The target is cytochrome c from Flavobacteriales, a member of a family of heme proteins that carry electrons. The binder is a 92-residue minibinder built from helices. Nothing here was tested in the laboratory: the structures are modelled, and every effect on binding is a model's prediction.

Target sequence: MKLGIALFCCYIIFQFSWLSQNKPLKESIADGALIYNEFCVQCHLGKGEGVSGINPPLANSDYLFEDIDRSIRNVKYGLSGPIIVNDEEYNAVMLNNGLDDEEIADVMNYILNSWGNKTDDIVTKERVAGISE
Starting design: SSKRKRKRRDFLLGNLAELAERGDPRYLYMFVYTFLSLLEVMRENPDAPFSPEEQAAMETFARYLAANPEEARRLIREALAELEEGRRAARQ

Modelled complex:
């Protein structure tokens, strides 16, 4: 009884800890929408369309879906220098925004699942934390 | 939320400075959009003083508006429409 009760309690504590670490995707997307409106929309606009020749689109972006971790790194650390998105060159500066790992995960999940974008990939705060410059 | 509002304020200031430094008229729409977003944040935090960078960006924007009143009105209307659209999308 004492050992069985201890193992059951550890199992319950572990399950509770696991659940508390991983926000549901729908909640992540909803939180990401708020973050997008606060930090991203001024450049990438309300439908992720960007501005041709100035700020790349996020909606239907070949650059984004080619390497999602690259895009996480760009949000986390900023981006400068030329890139090609949907066969168009962009050379703007995207500044470091100061968002934490969870906020970056949330905004990435919003972007990846909005404006016709779809993915089976889920961005977690642990995945963002593991991305270095 | 106070921490995130401060992050947003700092980020918008950095963007305004970068856009002003470029001086390219193709960035003017983004400059107007960013400036209006910053005014919204500042209205929510009226006690914050203007930094030299904020003041320089505001002066550059004011000079443009004074020189280009019809273009300024059009850009402000377009930027406000995009901000409202973004707010609606974020609530759904």

In the starting design, helix 1 of the binder carries much of the contact. Its R4, K7 and R8 form a positively charged patch near the target's E38 and E103. R4 pairs with both acids and also lies against I35 and F39. K7 pairs with E103, and its side chain hydrogen-bonds to the backbone of G98. R8 lies over E38 and F39, and its side chain hydrogen-bonds to the backbone of E38. Further along, F11 sits among the target's F39, L95, N96 and N97, and E18 rests against V93.

Beyond helix 1, the loop residues R26 and Y27 meet the target's I54. On helix 2, Y29 covers L45, M30 touches C43, and Y33 spans V41, Q42 and L45. On helix 4, E82 hydrogen-bonds through its side chain to the backbone of G46, though it lies near the like-charged E49, and A90 touches A33 and L34. This design is the first running best.

Variant 1: R4K/E18D

Both mutations are on helix 1, and both keep the charge of the original residue. R4 pairs with the target's E38 and E103 and lies against I35 and F39, while E18 rests against V93. The variant scores far below the running best, which stays unchanged. The model settles on no reliable placement for either new side chain. Aspartate is shorter than glutamate and may reach V93 less well, but the two mutations cannot be separated.

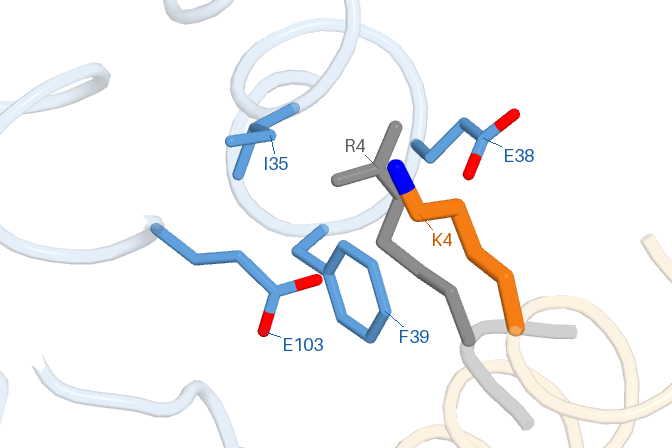
Close-up of R4K, with the old side chain in gray, the new one in orange and the target's I35, E38, F39 and E103 in blue. Only one of the repeated predictions is pictured each time, with dashes for its possible hydrogen bonds; the text goes by what most predictions agree on, which may be fewer bonds.

Variant 2: R26M

R26 is in the loop between helices 1 and 2, where it lies against the target's I54. Methionine is also long and flexible, but it is uncharged. The variant is expected to be a much weaker binder, so R26 is kept. No dependable pose emerges for M26. The clearest chemical difference is the lost positive charge, yet R26 has no acidic partner in the model, so the contacts leave the size of the drop unexplained.

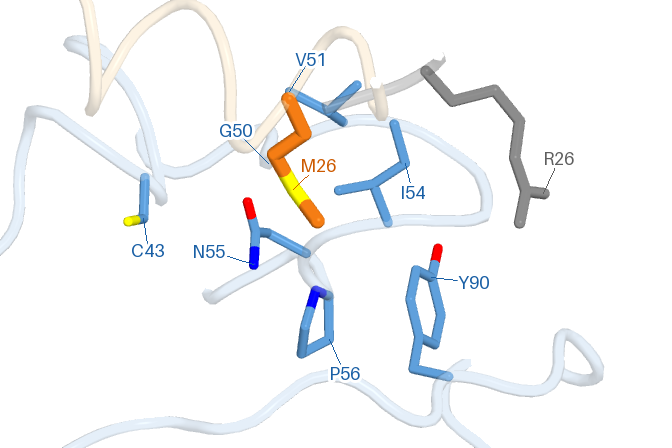
Close-up of R26M, the variant laid onto the earlier design's pose, with the target's C43, G50, V51, I54, N55, P56 and Y90.

Variant 3: R26Y/Y29I

This pair returns to R26, the neighbor of the target's I54, and adds a mutation at Y29 on helix 2, which covers L45. One position gains an aromatic ring and the other loses one. The variant comes out behind in the prediction, by a plain margin, and is not carried forward. Neither new side chain is placed with confidence. Isoleucine is smaller than tyrosine and probably covers less of L45, though the share due to each mutation is unknown.

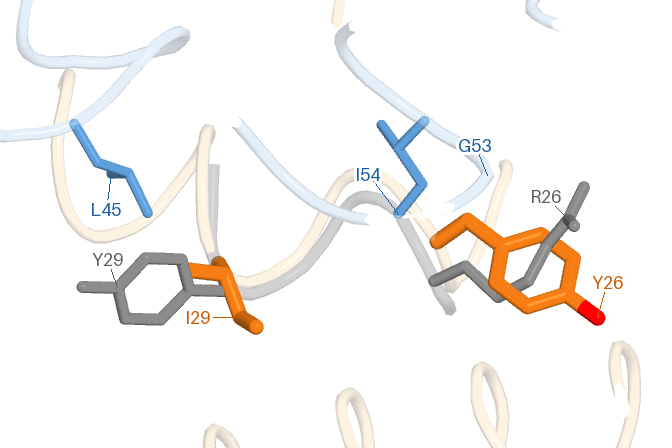
Close-up of R26Y and Y29I, with the target's L45, G53 and I54.

Variant 4: R8E

R8 lies over the target's E38 and F39 on helix 1, and its side chain hydrogen-bonds to the backbone of E38. The mutation replaces a positive charge with a negative one. It is predicted to impair binding clearly, and the running best keeps R8. The model gives no trustworthy position for E8. Repulsion between the new glutamate and the target's E38 is a likely cause.

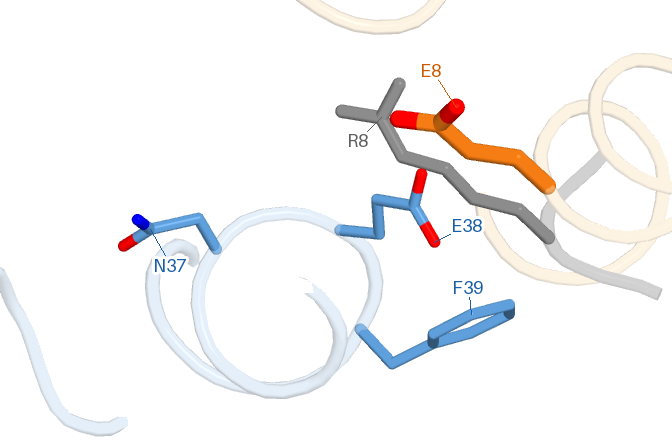
Close-up of R8E, with the target's N37, E38 and F39.

Variant 5: F11Y

F11, on helix 1, sits against the target's F39, L95, N96 and N97. Tyrosine keeps the aromatic ring and adds one hydroxyl group. The variant scores far below the running best, and F11 stays. Y11 has no well-defined pose here. The added hydroxyl may be poorly accommodated beside nonpolar F39 and L95, but without a settled pose this is only a tentative reading.

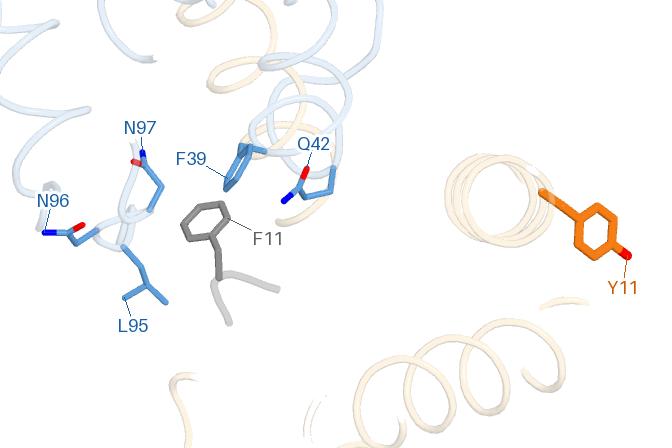
Close-up of F11Y, the variant laid onto the earlier design's pose, with the target's F39, Q42, L95, N96 and N97.

Variant 6: N15V/Y27W

N15, on helix 1, makes only slight contact with the target's Q42 and L95. Y27, in the loop, lies against I54. The variant exchanges a polar side chain for a nonpolar one and a tyrosine for the larger tryptophan. It is expected to be a weaker binder, and neither mutation is retained. The placement of both new residues is uncertain. Tryptophan's extra bulk may crowd the surface around I54, although the valine could equally be responsible.

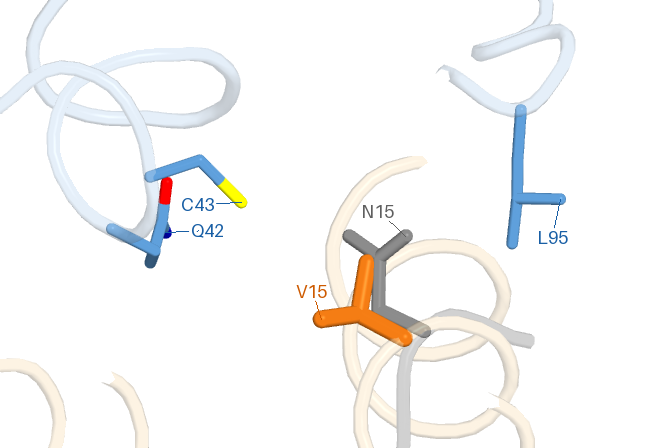
Close-up of N15V, with the target's Q42, C43 and L95.

Variant 7: F11L/E82A

F11 fills the region around the target's F39, L95, N96 and N97. E82, on helix 4, hydrogen-bonds through its side chain to the backbone of G46 while lying near the like-charged E49. The first mutation removes a ring, and the second removes both the hydrogen bond and the nearby negative charge. In the prediction the variant comes out far behind, so both original residues remain. The model is unsure where L11 and A82 sit. Leucine has no aromatic ring to set against F39, a probable but not isolated part of the loss.

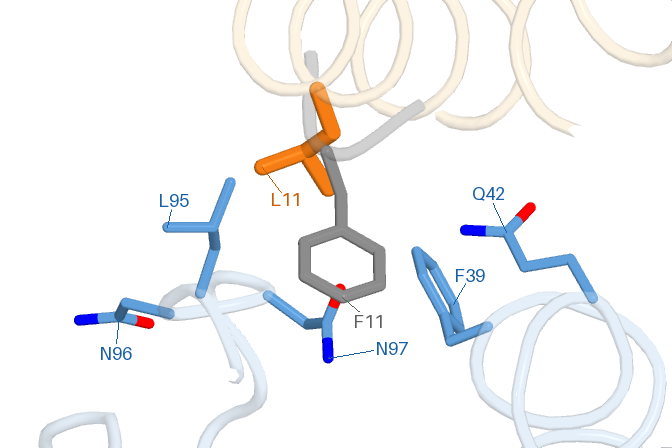
Close-up of F11L, with the target's F39, Q42, L95, N96 and N97.

Variant 8: L12K

L12 follows F11 on helix 1 and makes only slight contact with the target's Q42. Lysine replaces its nonpolar side chain with a longer, positively charged one. The mutation is predicted to impair binding severely, and L12 is retained. No firm pose is available for K12. Placing a charge where a nonpolar side chain sat is a plausible cause, since the small contact with Q42 does not account for so large a drop.

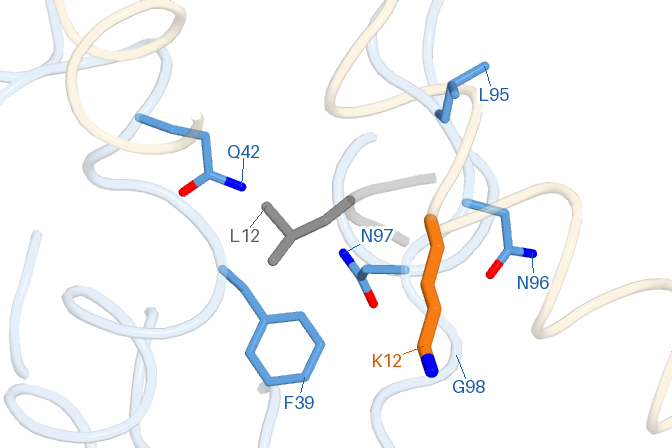
Close-up of L12K, the variant laid onto the earlier design's pose, with the target's F39, Q42, L95, N96, N97 and G98.

Variant 9: Y64F

Y64 is on helix 3 and has no steady contact with the target. The mutation removes its hydroxyl group and keeps the ring. The variant scores far above the running best and replaces it, so F64 is carried forward. F64 does not touch the target either. The one listed change at the interface is that E82 no longer lies close to the like-charged E49. That seems too little to explain the gain, so the cause may lie within the binder itself.

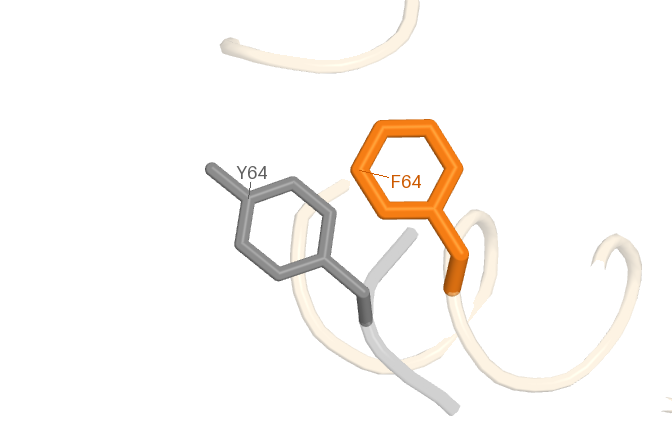
Close-up of Y64F, with no target residue close enough to be drawn.

Variant 10: F11Y/T34Q

F11Y is now tried on the new background, together with T34Q. F11 still meets the target's F39, L95, N96 and N97, while T34 on helix 2 touches Q42 only slightly. The variant scores level with the running best, so neither mutation is adopted. Y11 keeps all of F11's contacts, and Q34 now lies against Q42. L12 also reaches Q42, E18 regains V93, and E82 is again near E49. The longer glutamine probably explains the added contact at position 34, but the additions bring no predicted advantage.

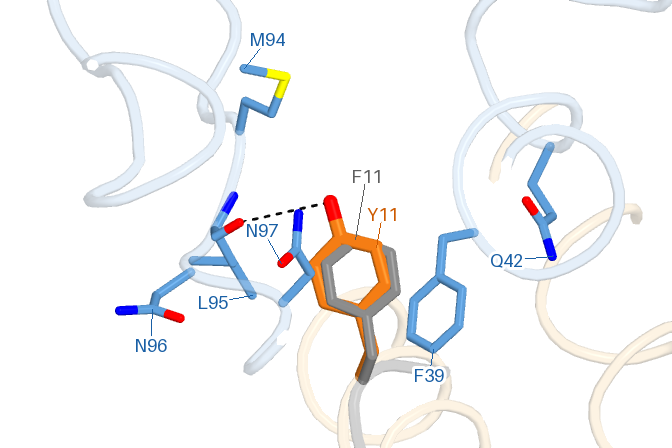
Close-up of F11Y, with the target's F39, Q42, M94, L95, N96 and N97.

Variant 11: R4L/A90M

R4 pairs with the target's E38 and E103 and lies against I35 and F39. A90, on helix 4, touches L34. Both positions receive larger or greasier side chains in place of a charged one and a small one. The variant is expected to be a weaker binder, and the running best stands. L4 keeps only F39, while M90 touches both L34 and N37. Leucine cannot pair with the two acids, which probably outweighs the contact gained at position 90.

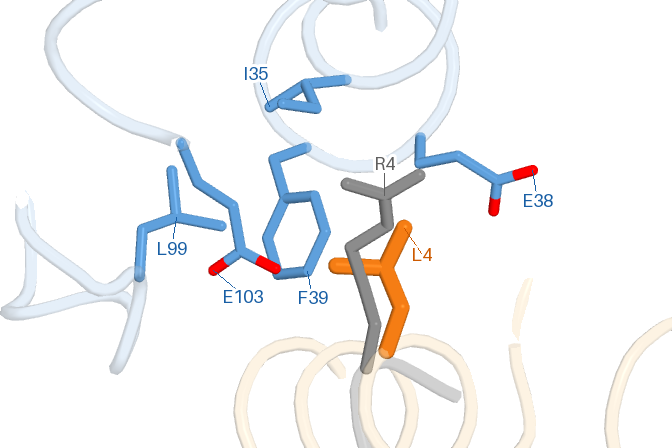
Close-up of R4L, with the target's I35, E38, F39, L99 and E103.

Variant 12: K7R/R8T

In the running best, K7 lies against the target's F39 and G98, hydrogen-bonds to the backbone of G98 and pairs with D100 and E103. R8 covers E38 and F39 and hydrogen-bonds to the backbone of E38. The first mutation keeps its charge; the second loses it. Binding is predicted to be greatly impaired, and both original residues stay. Neither replacement has a clear pose. Threonine is short and uncharged, so it probably cannot replace R8 beside E38, though the effect of K7R is not isolated.

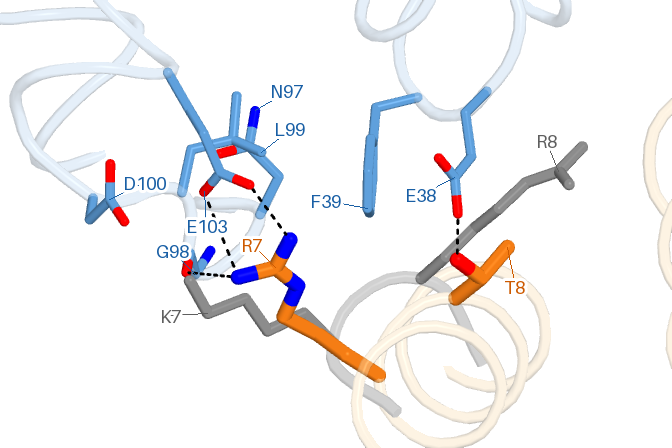
Close-up of K7R and R8T, with the target's E38, F39, N97, G98, L99, D100 and E103.

Variant 13: M30T/A89R

M30, on helix 2, lies against the target's C43 and I54. A89, on helix 4, has no steady target contact. The variant places a smaller, polar residue at position 30 and a long, charged one at position 89. It comes out far ahead in the prediction and becomes the running best, with both mutations carried forward. T30 hydrogen-bonds to N55, and R89 reaches G46. Elsewhere, E18 touches V93 and R22 hydrogen-bonds through its side chain to the backbone of N91. A polar threonine suits polar N55, but the gain belongs to the pair and cannot be divided.

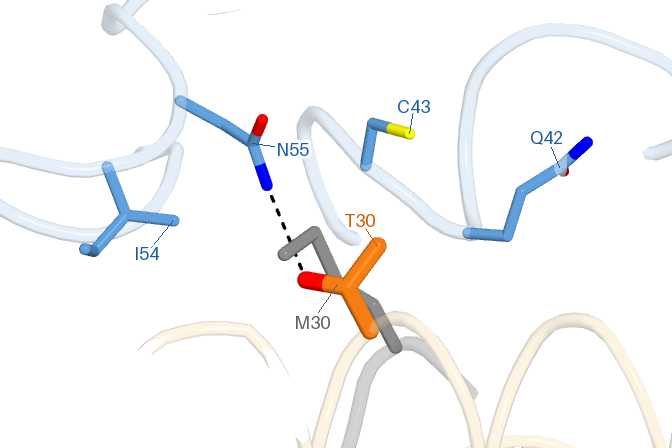
Close-up of M30T, with the target's Q42, C43, I54 and N55.

Variant 14: F31M/R73A

F31 on helix 2 and R73 on helix 4 both lack steady contact with the target. The variant replaces an aromatic ring with a flexible chain and a long charged residue with a small one. It scores below the running best by a plain margin, so F31 and R73 are kept. The new residues do not touch the target. L12 gains contact with Q42, while R89 loses G46. That lost contact may contribute, but these small shifts do not fully explain the result.

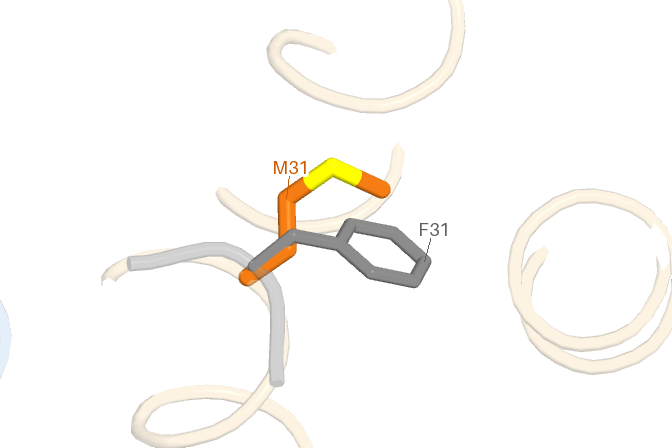
Close-up of F31M, with no target residue close enough to be drawn.

Variant 15: R8H/L12H

R8 covers the target's E38 and F39 and hydrogen-bonds to the backbone of E38. L12 touches Q42 only lightly. Histidine now takes both places on helix 1. The variant is expected to be a far weaker binder, and neither histidine is kept. The model cannot position them reliably. Histidine is shorter than arginine and usually mostly uncharged, so it is probably a poorer partner for the acidic surface at E38; the share due to L12H is unknown.

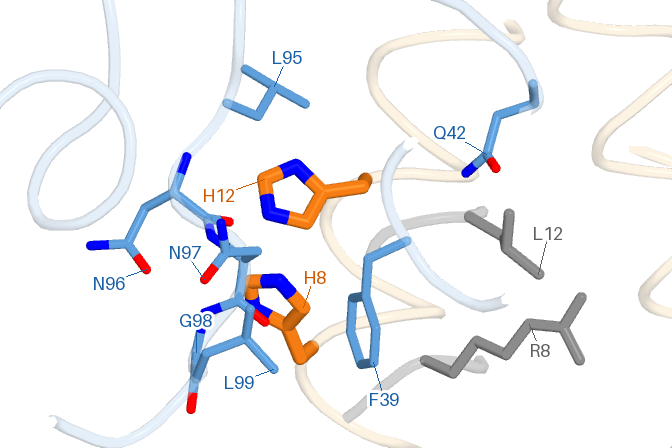
Close-up of R8H and L12H, the variant laid onto the earlier design's pose, with the target's F39, Q42, L95, N96, N97, G98 and L99.

Variant 16: Y33K

Y33, on helix 2, lies against the target's V41 and Q42. Lysine exchanges its broad ring for a slender, charged chain. The prediction puts the variant far behind the running best, which keeps Y33. K33 retains only faint contact with V41 and Q42. In addition, R4 loses I35 and R89 loses G46. The missing aromatic surface is the likeliest cause.

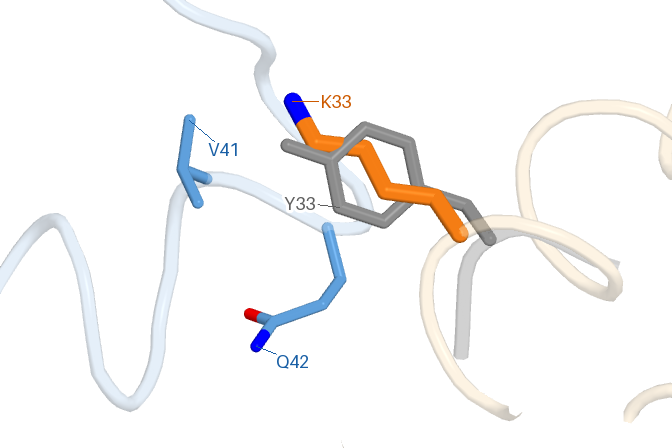
Close-up of Y33K, with the target's V41 and Q42.

Variant 17: F11W/A90L

F11 meets the target's F39, L95, N96 and N97, and A90 makes slight contact with N37. Both mutations add bulk, one on helix 1 and the other on helix 4. Binding is predicted to be strongly impaired, so the running best is unchanged. Neither W11 nor L90 has a dependable pose. Tryptophan may be too large for the space F11 occupies, but this pair alone does not show which mutation is at fault.

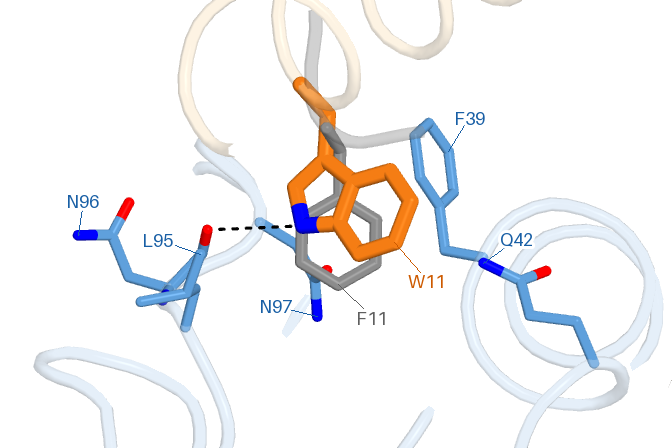
Close-up of F11W, with the target's F39, Q42, L95, N96 and N97.

Variant 18: R4E/F11W

Here F11W is paired with a charge reversal at R4, the residue that bridges to the target's E38 and E103 and lies against I35 and F39. F11 has the same neighbors as before. The variant scores far below the running best, and both original residues remain. The poses of E4 and W11 are unresolved. A glutamate at position 4 would probably be repelled by the two target acids, though the larger ring may also contribute.

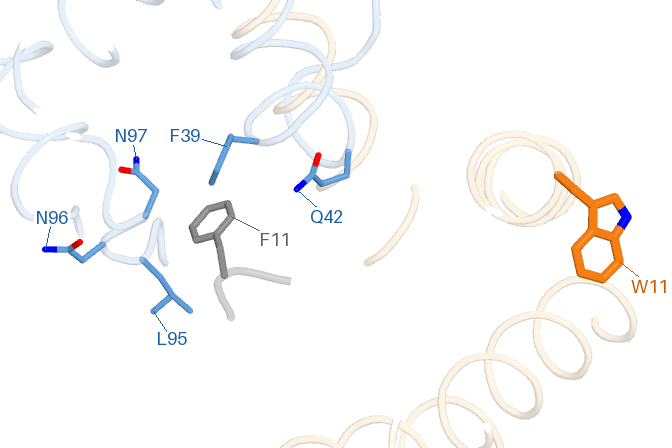
Close-up of F11W, the variant laid onto the earlier design's pose, with the target's F39, Q42, L95, N96 and N97.

Variant 19: R63A/A90L

R63, on helix 3, has no steady target contact, and A90 touches N37 only slightly. The variant shortens the first side chain and enlarges the second. It is predicted to improve binding by a plain margin and becomes the running best, with both mutations carried forward. A63 remains away from the target, while L90 lies against A33, L34 and N37. Leucine's larger nonpolar surface probably helps near A33 and L34, but the contribution of R63A is not isolated.

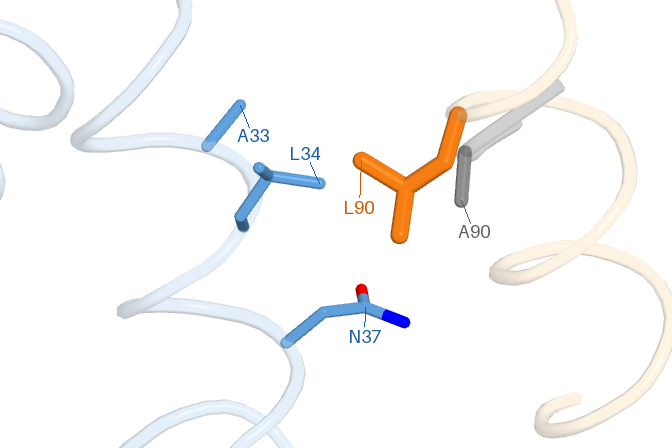
Close-up of A90L, with the target's A33, L34 and N37.

The overall best

The last running best is the overall best. It combines M30T, R63A, Y64F, A89R and A90L, and is predicted to bind far more strongly than the starting design.

Final design: SSKRKRKRRDFLLGNLAELAERGDPRYLYTFVYTFLSLLEVMRENPDAPFSPEEQAAMETFAAFLAANPEEARRLIREALAELEEGRRRLRQ

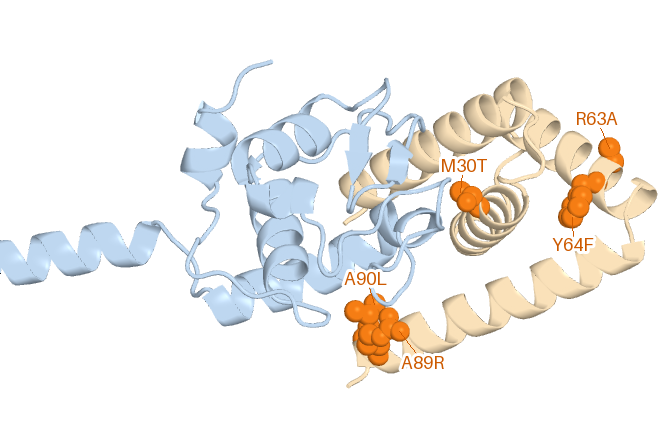
The whole final complex, with the target in pale blue, the binder in pale orange and the side chains that differ from the start as orange spheres.

What this target wants from a binder

The predictions favor a positively charged start to helix 1, facing the target's E38, D100 and E103. R8 has the clearest support: glutamate alone does worse, and threonine and histidine do worse in pairs. At position 4, arginine outperforms the variants with lysine, leucine or glutamate, though each came with a second mutation. K7 also fits this patch, but its only replacement was tested alongside R8T. Acidic side chains here are best avoided.

Next to that patch, position 11 favors phenylalanine against F39 and L95. Leucine and tryptophan appear only in losing pairs. Tyrosine does much worse alone in the starting design, yet draws level beside T34Q in a later one, so its effect seems to depend on context. Position 12 favors a nonpolar leucine over lysine, and probably over histidine.

Helix 2 should present an aromatic residue at position 33 to V41 and Q42; lysine is a poor substitute. Threonine at position 30 suits N55, and arginine at position 89 can reach G46, but their benefit was predicted only jointly. In the loop, R26 is best kept, even though its contact with I54 does not show why.

On helix 4, leucine at position 90 suits A33 and L34. It succeeds with R63A but not with F11W, so it does not make up for every other change. Finally, Y64F shows that a residue away from the target can matter greatly in the prediction, and the loss with F31M/R73A suggests that such positions should not be changed carelessly.